# Shaping a minibinder for LolA

Let's begin with an aspartate, a negative charge sitting right beside a greasy leucine. It belongs to our target, the outer membrane lipoprotein carrier protein LolA from Halopseudomonas. Every structure and outcome we discuss is computed, not measured.

The target: MRRLLLLVAMVFSLPAAAELDSTTLGAQLAEHSPQCSHFAQTRWLDDLEAELASNGYFQRSDNALIWQTLTPVDSRLVLRADNPELPLAYQVILPVLNGLLGGDWAALQEHFSVELSGELGDWQAALKPTDSVVAERLKHLQVRGGEQVRQLQIDFVSGDRMTLQLSPADCAALPGDSGAS

The starting 65-residue minibinder: QAEFRFLLFSEEEYPSIKRAVTLYKKYPGDPDAEREIERIRAGMPPETQAYLDALLERIEERRAQ

Co-folded model of the target and the binder:
């Protein structure tokens, strides 16, 4: 009696990217993203062929992003989502910043294709514009984080590049905190 | 107030910044260029002067490399 041994070729499926669900990641960011964060910005200004660094903090609220630069200049910018008088570049970038920092990835995917990789504790996202209004200004975004966004890189169509390094901050401990209302 | 160029300086001030940076890069050490850069800079608001100074400092650092 001949017993046929079936060689089951076990394909070791490496988890070929633990494909993160954008809904799950969005919920994690919405739950854990800080109201206040320190930033370190590096900016390449392509037509000037020059680089600029800036540092400060931002504050998120329900209807605004407050962007406080501390170096090289003490400057405060209030970015309201409902302000149609914002310059066009802010109108394009503000939804992107709010979506990334606040975890509204459904809104973000209305204007971008999102390729996620990694795991909820250490993930990467590659974003490319899917509509012409955004694509006229933004070429590519790269984002890294865990419970929170840690790093954002924006490549602009102009050839400019913006890199943000983020770390959580206590809103009560920030310089000029008395104006945070 | 910082208005525009992606969270930096306003579009209204950009042409003056670009002209000053262009002169600085194209004519290093030229007294006529230095005088014109200072004239442009003196007409800027203090915030814009600070951004220009940071840009020129960074350009000078790159030359030293």

That aspartate is LolA's Asp47, and the binder meets it with Arg5, Tyr14 and Lys18. The binder's opening loop lies against LolA's Arg43 and nearby hydrophobic residues, its first helix covers LolA's Leu48, and its third helix rests on LolA's Leu52, Pro72 and Val73. Every substitution is in the binder, and each round is compared with the baseline, the best design so far.

## Round 1: Leu7Phe, Val21Lys, Ala54Gly, Leu55Phe

With these substitutions in place, the binder is predicted to underperform the baseline badly. In the baseline, loop residue Leu7 nestles against LolA's Trp67 and Tyr90, and Leu55 against its Leu52. Larger rings may crowd those spots, and glycine may loosen the third helix, but there is no reliable pose to check.

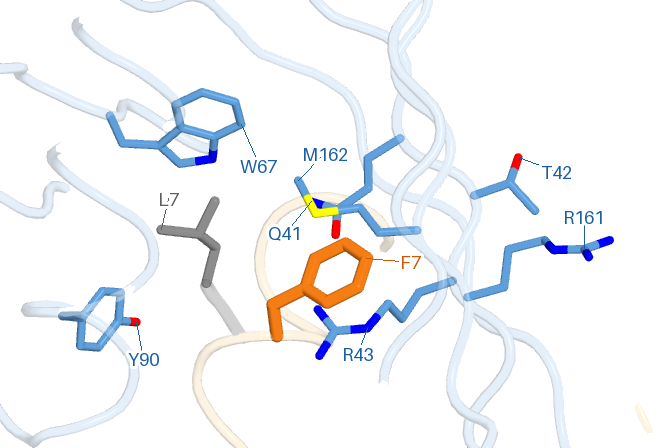
Leu7Phe on the earlier pose near LolA's Trp67 and Tyr90, with the old side chain gray, the new orange and target residues blue. Each close-up shows one of several predicted models, with close polar atoms joined by dashes; the text counts only contacts that most of the models share.

## Round 2: Phe6Tyr, Ala50Phe, Ala54Lys, Leu55Trp

This variant's predicted affinity comes out far behind the baseline. Phe6 sits among LolA's Ala89, Ile93 and Phe156, where a hydroxyl may be unwelcome, while the other substitutions all add bulk to the third helix. The new pose is uncertain, so either could be responsible.

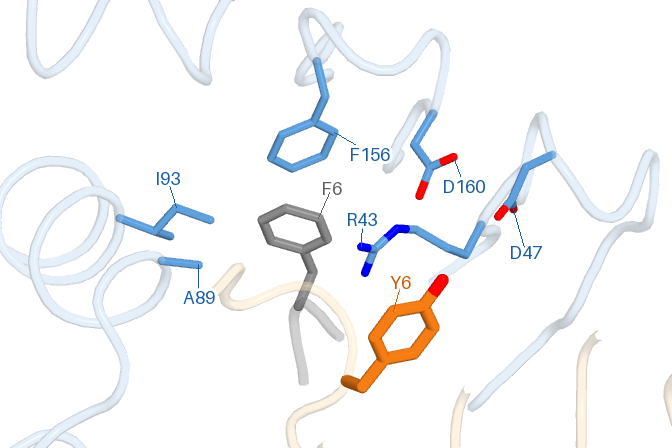
Phe6Tyr on the earlier pose, near LolA's Ala89, Ile93 and Phe156.

## Round 3: Arg5Leu, Lys25Met, Leu55Phe

Against LolA, this variant is expected to perform far worse, and it cannot be placed reliably. Arg5 forms salt bridges with LolA's Asp47 and Asp160, and first-helix Lys25 with its Glu49. Neutral replacements cannot do that, though Phe55 may share the blame.

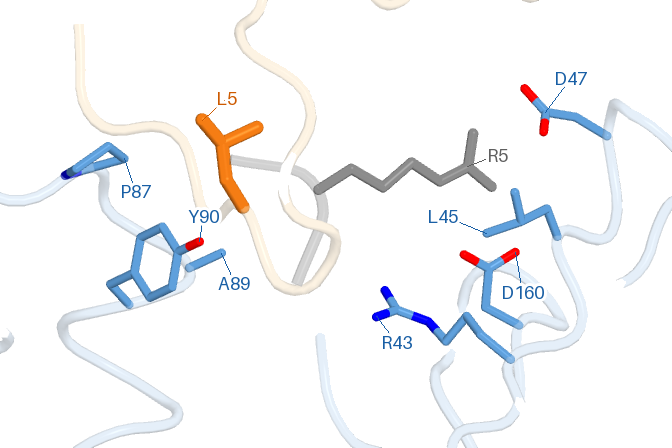
Arg5Leu on the earlier pose, near LolA's Arg43, Asp47 and Asp160.

## Round 4: Lys18Met, Ala50Leu, Ala54Arg

Carrying this trio, the modelled binder falls far short of the baseline. Methionine gives up Lys18's salt bridge to LolA's Asp47, and arginine puts a long, charged chain where little Ala54 meets LolA's Pro72. Without a dependable pose, both remain suspects.

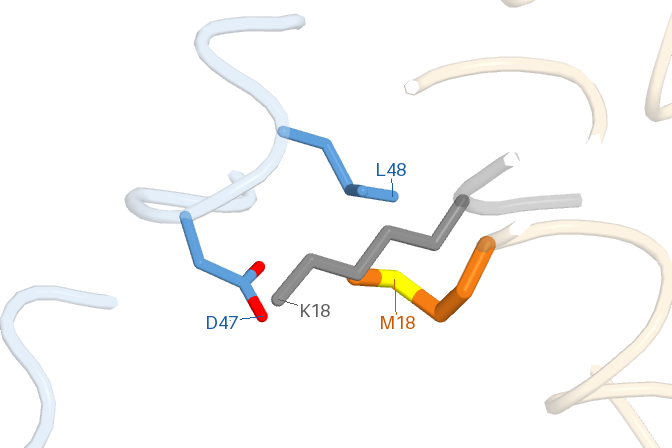
Lys18Met beside LolA's Asp47 and Leu48.

## Round 5: Phe4Tyr

The computed affinity of the Phe4Tyr variant comes out about even. Loop residue Phe4 has no steady partner, and tyrosine only grazes LolA's Ala89, apparently adding little. We keep the starting design.

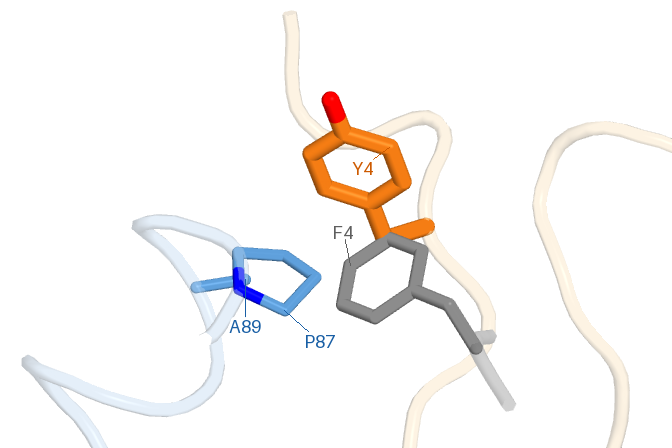
Phe4Tyr on the new pose, near LolA's Pro87 and Ala89.

## Round 6: Glu3Val, Phe4Ile, Arg62Ala

This variant is predicted to perform on par with the baseline. Val3 reaches LolA's Ser158, while Ile4 meets its Ala89, Arg137 and Phe156 and makes a backbone hydrogen bond to its Arg43. Meanwhile, the third helix loses Arg62's hold on LolA's Trp44 and Glu51. Gains and losses may cancel, and nothing carries forward.

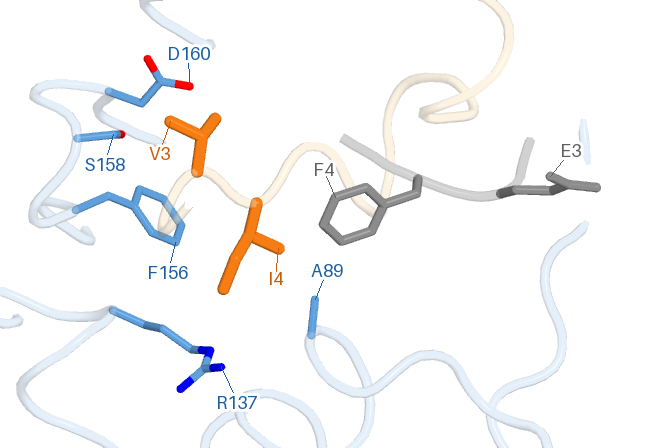
Phe4Ile and Glu3Val on the new pose, near LolA's Ala89, Phe156 and Ser158.

## Round 7: Phe9Gly, Lys25Gly, Leu55Val, Ile59Leu

With these in place, the binder is expected to underperform by a wide margin. The glycines strip away side chains that meet LolA's Leu45 and Glu49, and the other substitutions reshape those facing its Leu52 and Ala50. Lost contact and added flexibility are plausible causes, though no trustworthy pose emerges.

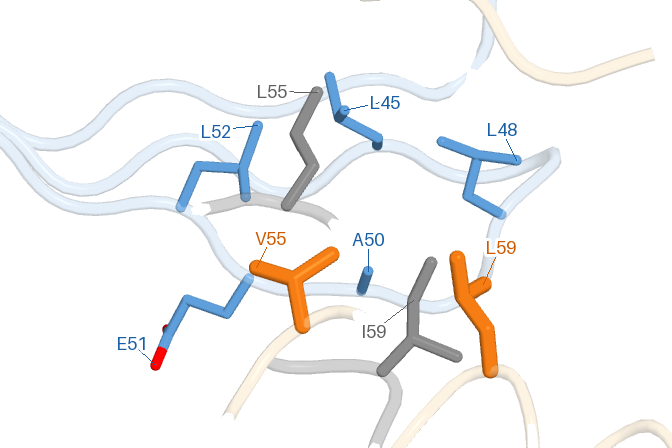
Leu55Val and Ile59Leu near LolA's Ala50 and Leu52.

## Round 8: Phe4Leu, Arg5Trp

This pair's predicted affinity comes out ahead of the baseline. The pose shifts: Leu4 now rests against LolA's Asp160, and Trp5 against its Ile93 and Phe156, while Leu7 leaves its Trp67. Arg5's salt bridges go, but so does its closeness to LolA's like-charged Arg43. Trading that repulsion for hydrophobic contact may help, although we cannot credit either substitution alone. Both enter the baseline.

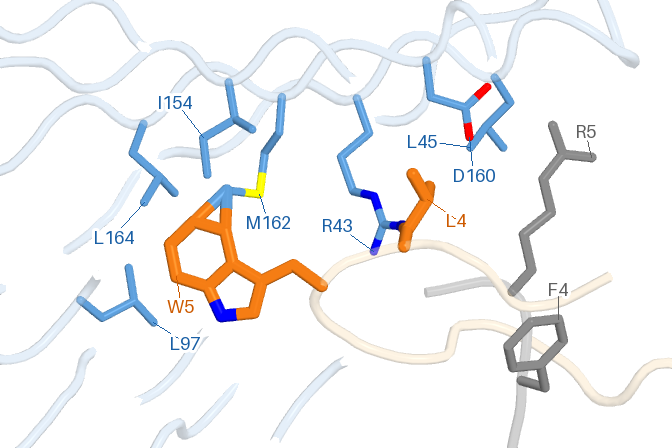
Arg5Trp and Phe4Leu on the new pose, near LolA's Arg43, Asp160 and Met162.

## Round 9: Trp5Phe, Phe6Tyr, Tyr14Ser

Against LolA, the modelled variant performs far worse. It shrinks Trp5, adds a hydroxyl to Phe6, now beside LolA's Trp67, Leu77 and Tyr90, and removes the first-helix ring covering LolA's Asp47 and Leu48. Packing probably suffers, but the pose is too uncertain to show where.

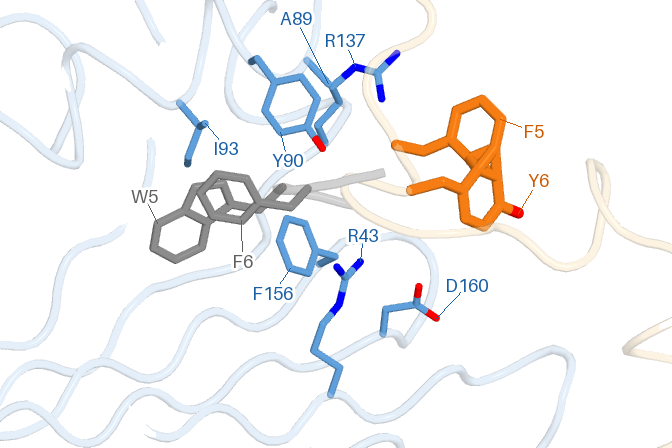
Trp5Phe and Phe6Tyr on the earlier pose, near LolA's Tyr90, Ile93 and Phe156.

## Round 10: Tyr14Phe

With only Tyr14Phe in place, the binder is predicted to underperform severely and has no convincing pose. Phenylalanine keeps the ring but lacks the hydroxyl that hydrogen-bonds to LolA's Asp47. That bond therefore seems important in this baseline.

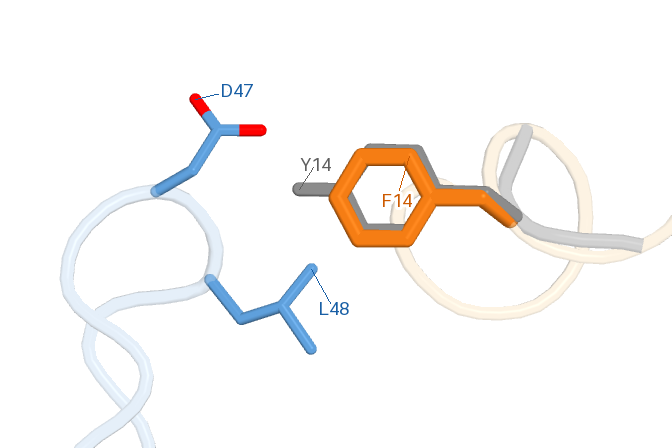
Tyr14Phe on the earlier pose, beside LolA's Asp47 and Leu48.

## Round 11: Glu3Ile, Tyr14Val

Here the computed affinity comes out far behind. Glu3 only brushes LolA's Arg137, Ser158 and Asp160, whereas Tyr14 engages its Asp47 and Leu48. Losing both ring and hydroxyl is the likelier cause, though we have no reliable pose to confirm it.

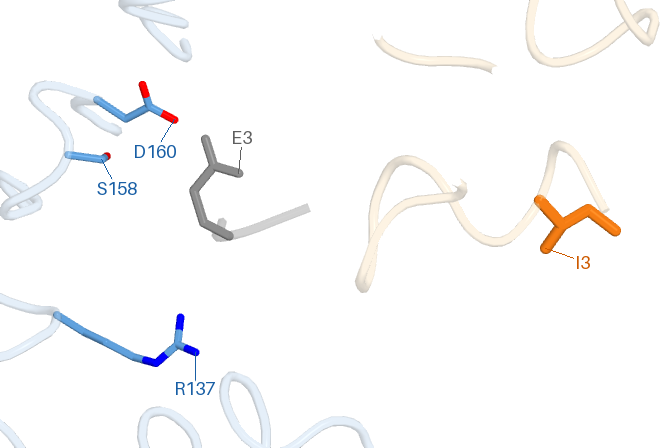
Glu3Ile on the earlier pose, near LolA's Arg137, Ser158 and Asp160.

## Round 12: Ile17Met, Val21Met, Lys25Met, Tyr51Met

This variant is expected to perform far worse than the baseline, and its placement is unclear. It gives up Lys25's salt bridge to LolA's Glu49 and Tyr51's ring against LolA's Leu52, Pro72 and Val73. Flexible methionines may be poor stand-ins for that charge and shape.

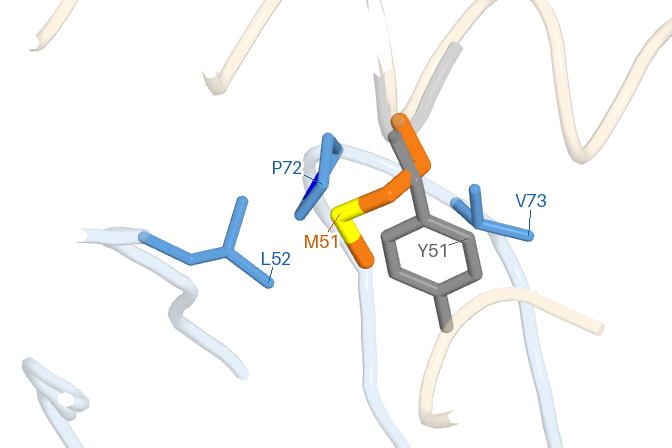
Tyr51Met on the earlier pose, near LolA's Leu52, Pro72 and Val73.

## Round 13: Tyr14Phe, Thr22Asp, Leu55Ile

With these three in place, the binder is predicted to outperform the baseline. Phe14 still covers LolA's Asp47 and Leu48, Ile55 keeps the contact with its Leu52, and Asp22, like the threonine, has no steady partner. Binder Ile17 settles onto LolA's Leu48, while several contacts lapse, including Lys18's salt bridge to LolA's Asp47.

Remember that Tyr14Phe alone is very costly. Its companions may adjust the packing so that the hydroxyl becomes dispensable, but the contacts don't settle this. All three carry forward.

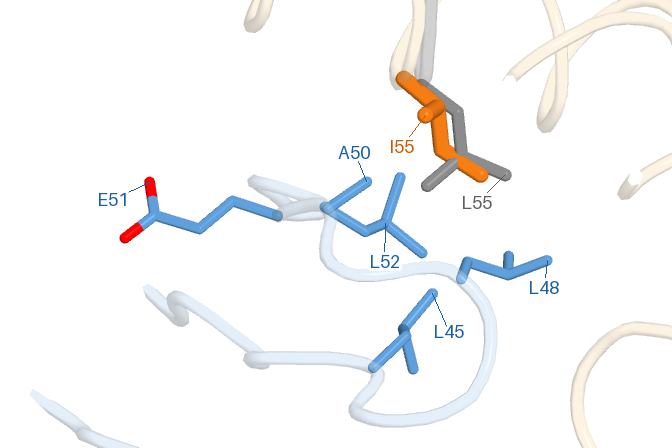
Leu55Ile near LolA's Leu45, Leu48 and Leu52.

## Round 14: Arg63Leu

The predicted affinity of the Arg63Leu variant comes out ahead. Neither side chain, near the end of the third helix, steadily touches LolA, so contacts don't explain the gain. Leu63 joins the baseline.

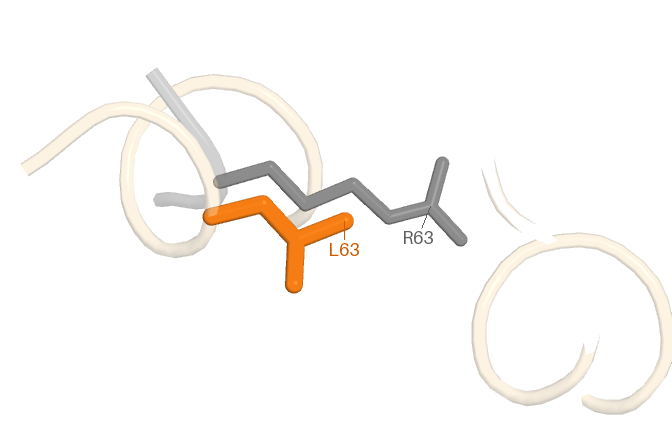
Arg63Leu, with no LolA residue close enough to draw.

## Round 15: Glu3Leu, Phe14Leu, Val21Ile, Ala54Ile

Against LolA, this variant is computed to perform far worse, and it adopts a different pose. By now Glu3 forms a salt bridge with LolA's Arg137; Leu3 lands on its Ser75 instead. Leu14 leaves LolA's Asp47 and Leu48, although Ile21 reaches that leucine and Ile54 stays on LolA's Pro72. The lost charge and ring may have helped orient the binder.

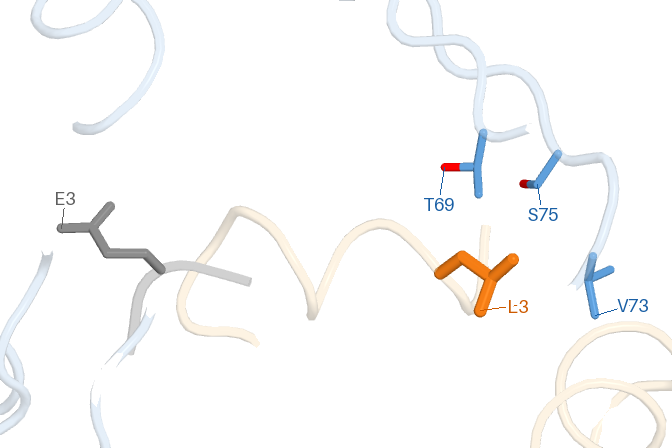
Glu3Leu on the new pose, near LolA's Thr69, Val73 and Ser75.

## Round 16: Phe14Leu, Glu47Lys, Tyr51Asp

With these substitutions, the modelled binder greatly underperforms the baseline and finds no reliable pose. Position 14 again loses its ring, position 47 reverses charge beside LolA's Val73, and Asp51 brings an acid to LolA's hydrophobic Leu52, Pro72 and Val73. Any of these could hurt.

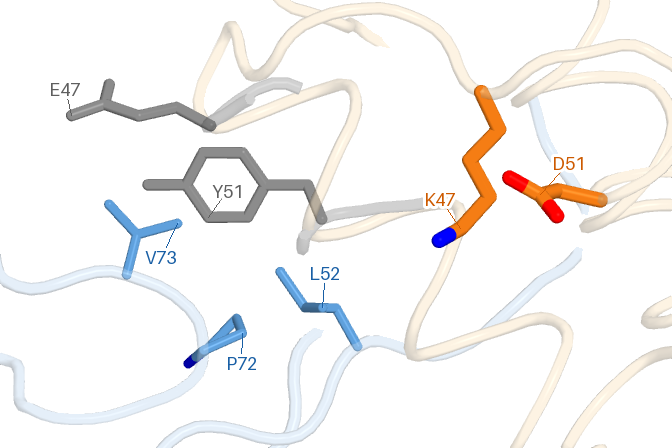
Tyr51Asp and Glu47Lys on the earlier pose, near LolA's Leu52, Pro72 and Val73.

## Round 17: Phe6Pro, Leu7Glu, Ala50Lys, Tyr51Ile

This variant's predicted affinity comes out ahead of the baseline. Phe6 has by now lost its steady contacts, and proline adds none, though it may stiffen the loop. Glu7 trades leucine's contact with LolA's Tyr90 for one with its Pro87 and a salt bridge to its Arg43. Lys50 and Ile51 both lean on LolA's Val73, though isoleucine covers less than tyrosine. The new charge pair is a tempting explanation, but it isn't tested alone. All four are kept.

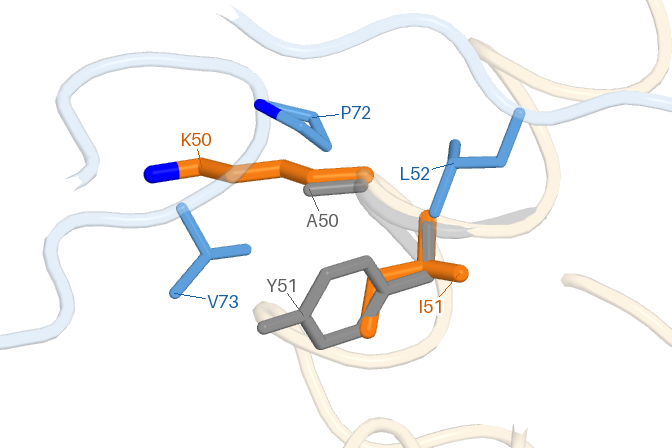
Tyr51Ile and Ala50Lys near LolA's Leu52, Pro72 and Val73.

## What LolA wants from a binder

Round 17 gives our best design, predicted to be far better than the start: QAELWPELFSEEEFPSIKRAVDLYKKYPGDPDAEREIERIRAGMPPETQKILDAILERIEERLAQ

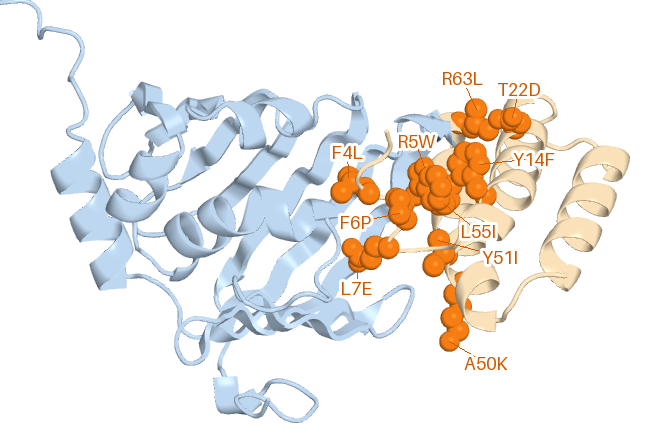
The whole final complex, with LolA pale blue, the binder pale orange and side chains that differ from the start as orange spheres.

In the binder's loop, the predictions favor acids at positions 3 and 7, paired with LolA's Arg137 and Arg43. Between them, Leu4 tucks against LolA's Phe156 and Met162 and makes a backbone hydrogen bond to its Asp160. Trp5 ends up hydrogen-bonded to our opening aspartate, LolA's Asp47.

Along the helices, they favor hydrophobic cover: an aromatic ring at position 14 and Ile17 over LolA's Leu48, Ile51 on its Val73, small Ala54 on its Pro72, and Ile55, joined by the loop's Leu8, on its Leu52. Positive side chains line the edge, with Lys25 reaching the backbone of LolA's Leu48 and Glu49, and Arg58 and Arg62 pairing with its Glu51.

The predictions disfavor variants that remove the ring at position 14, drop Lys25, put an aromatic at 55 or place an acid at 51. Those warnings come from combined substitutions, so treat them as leads. And as Tyr14Phe shows us, judge each substitution in the design that will carry it.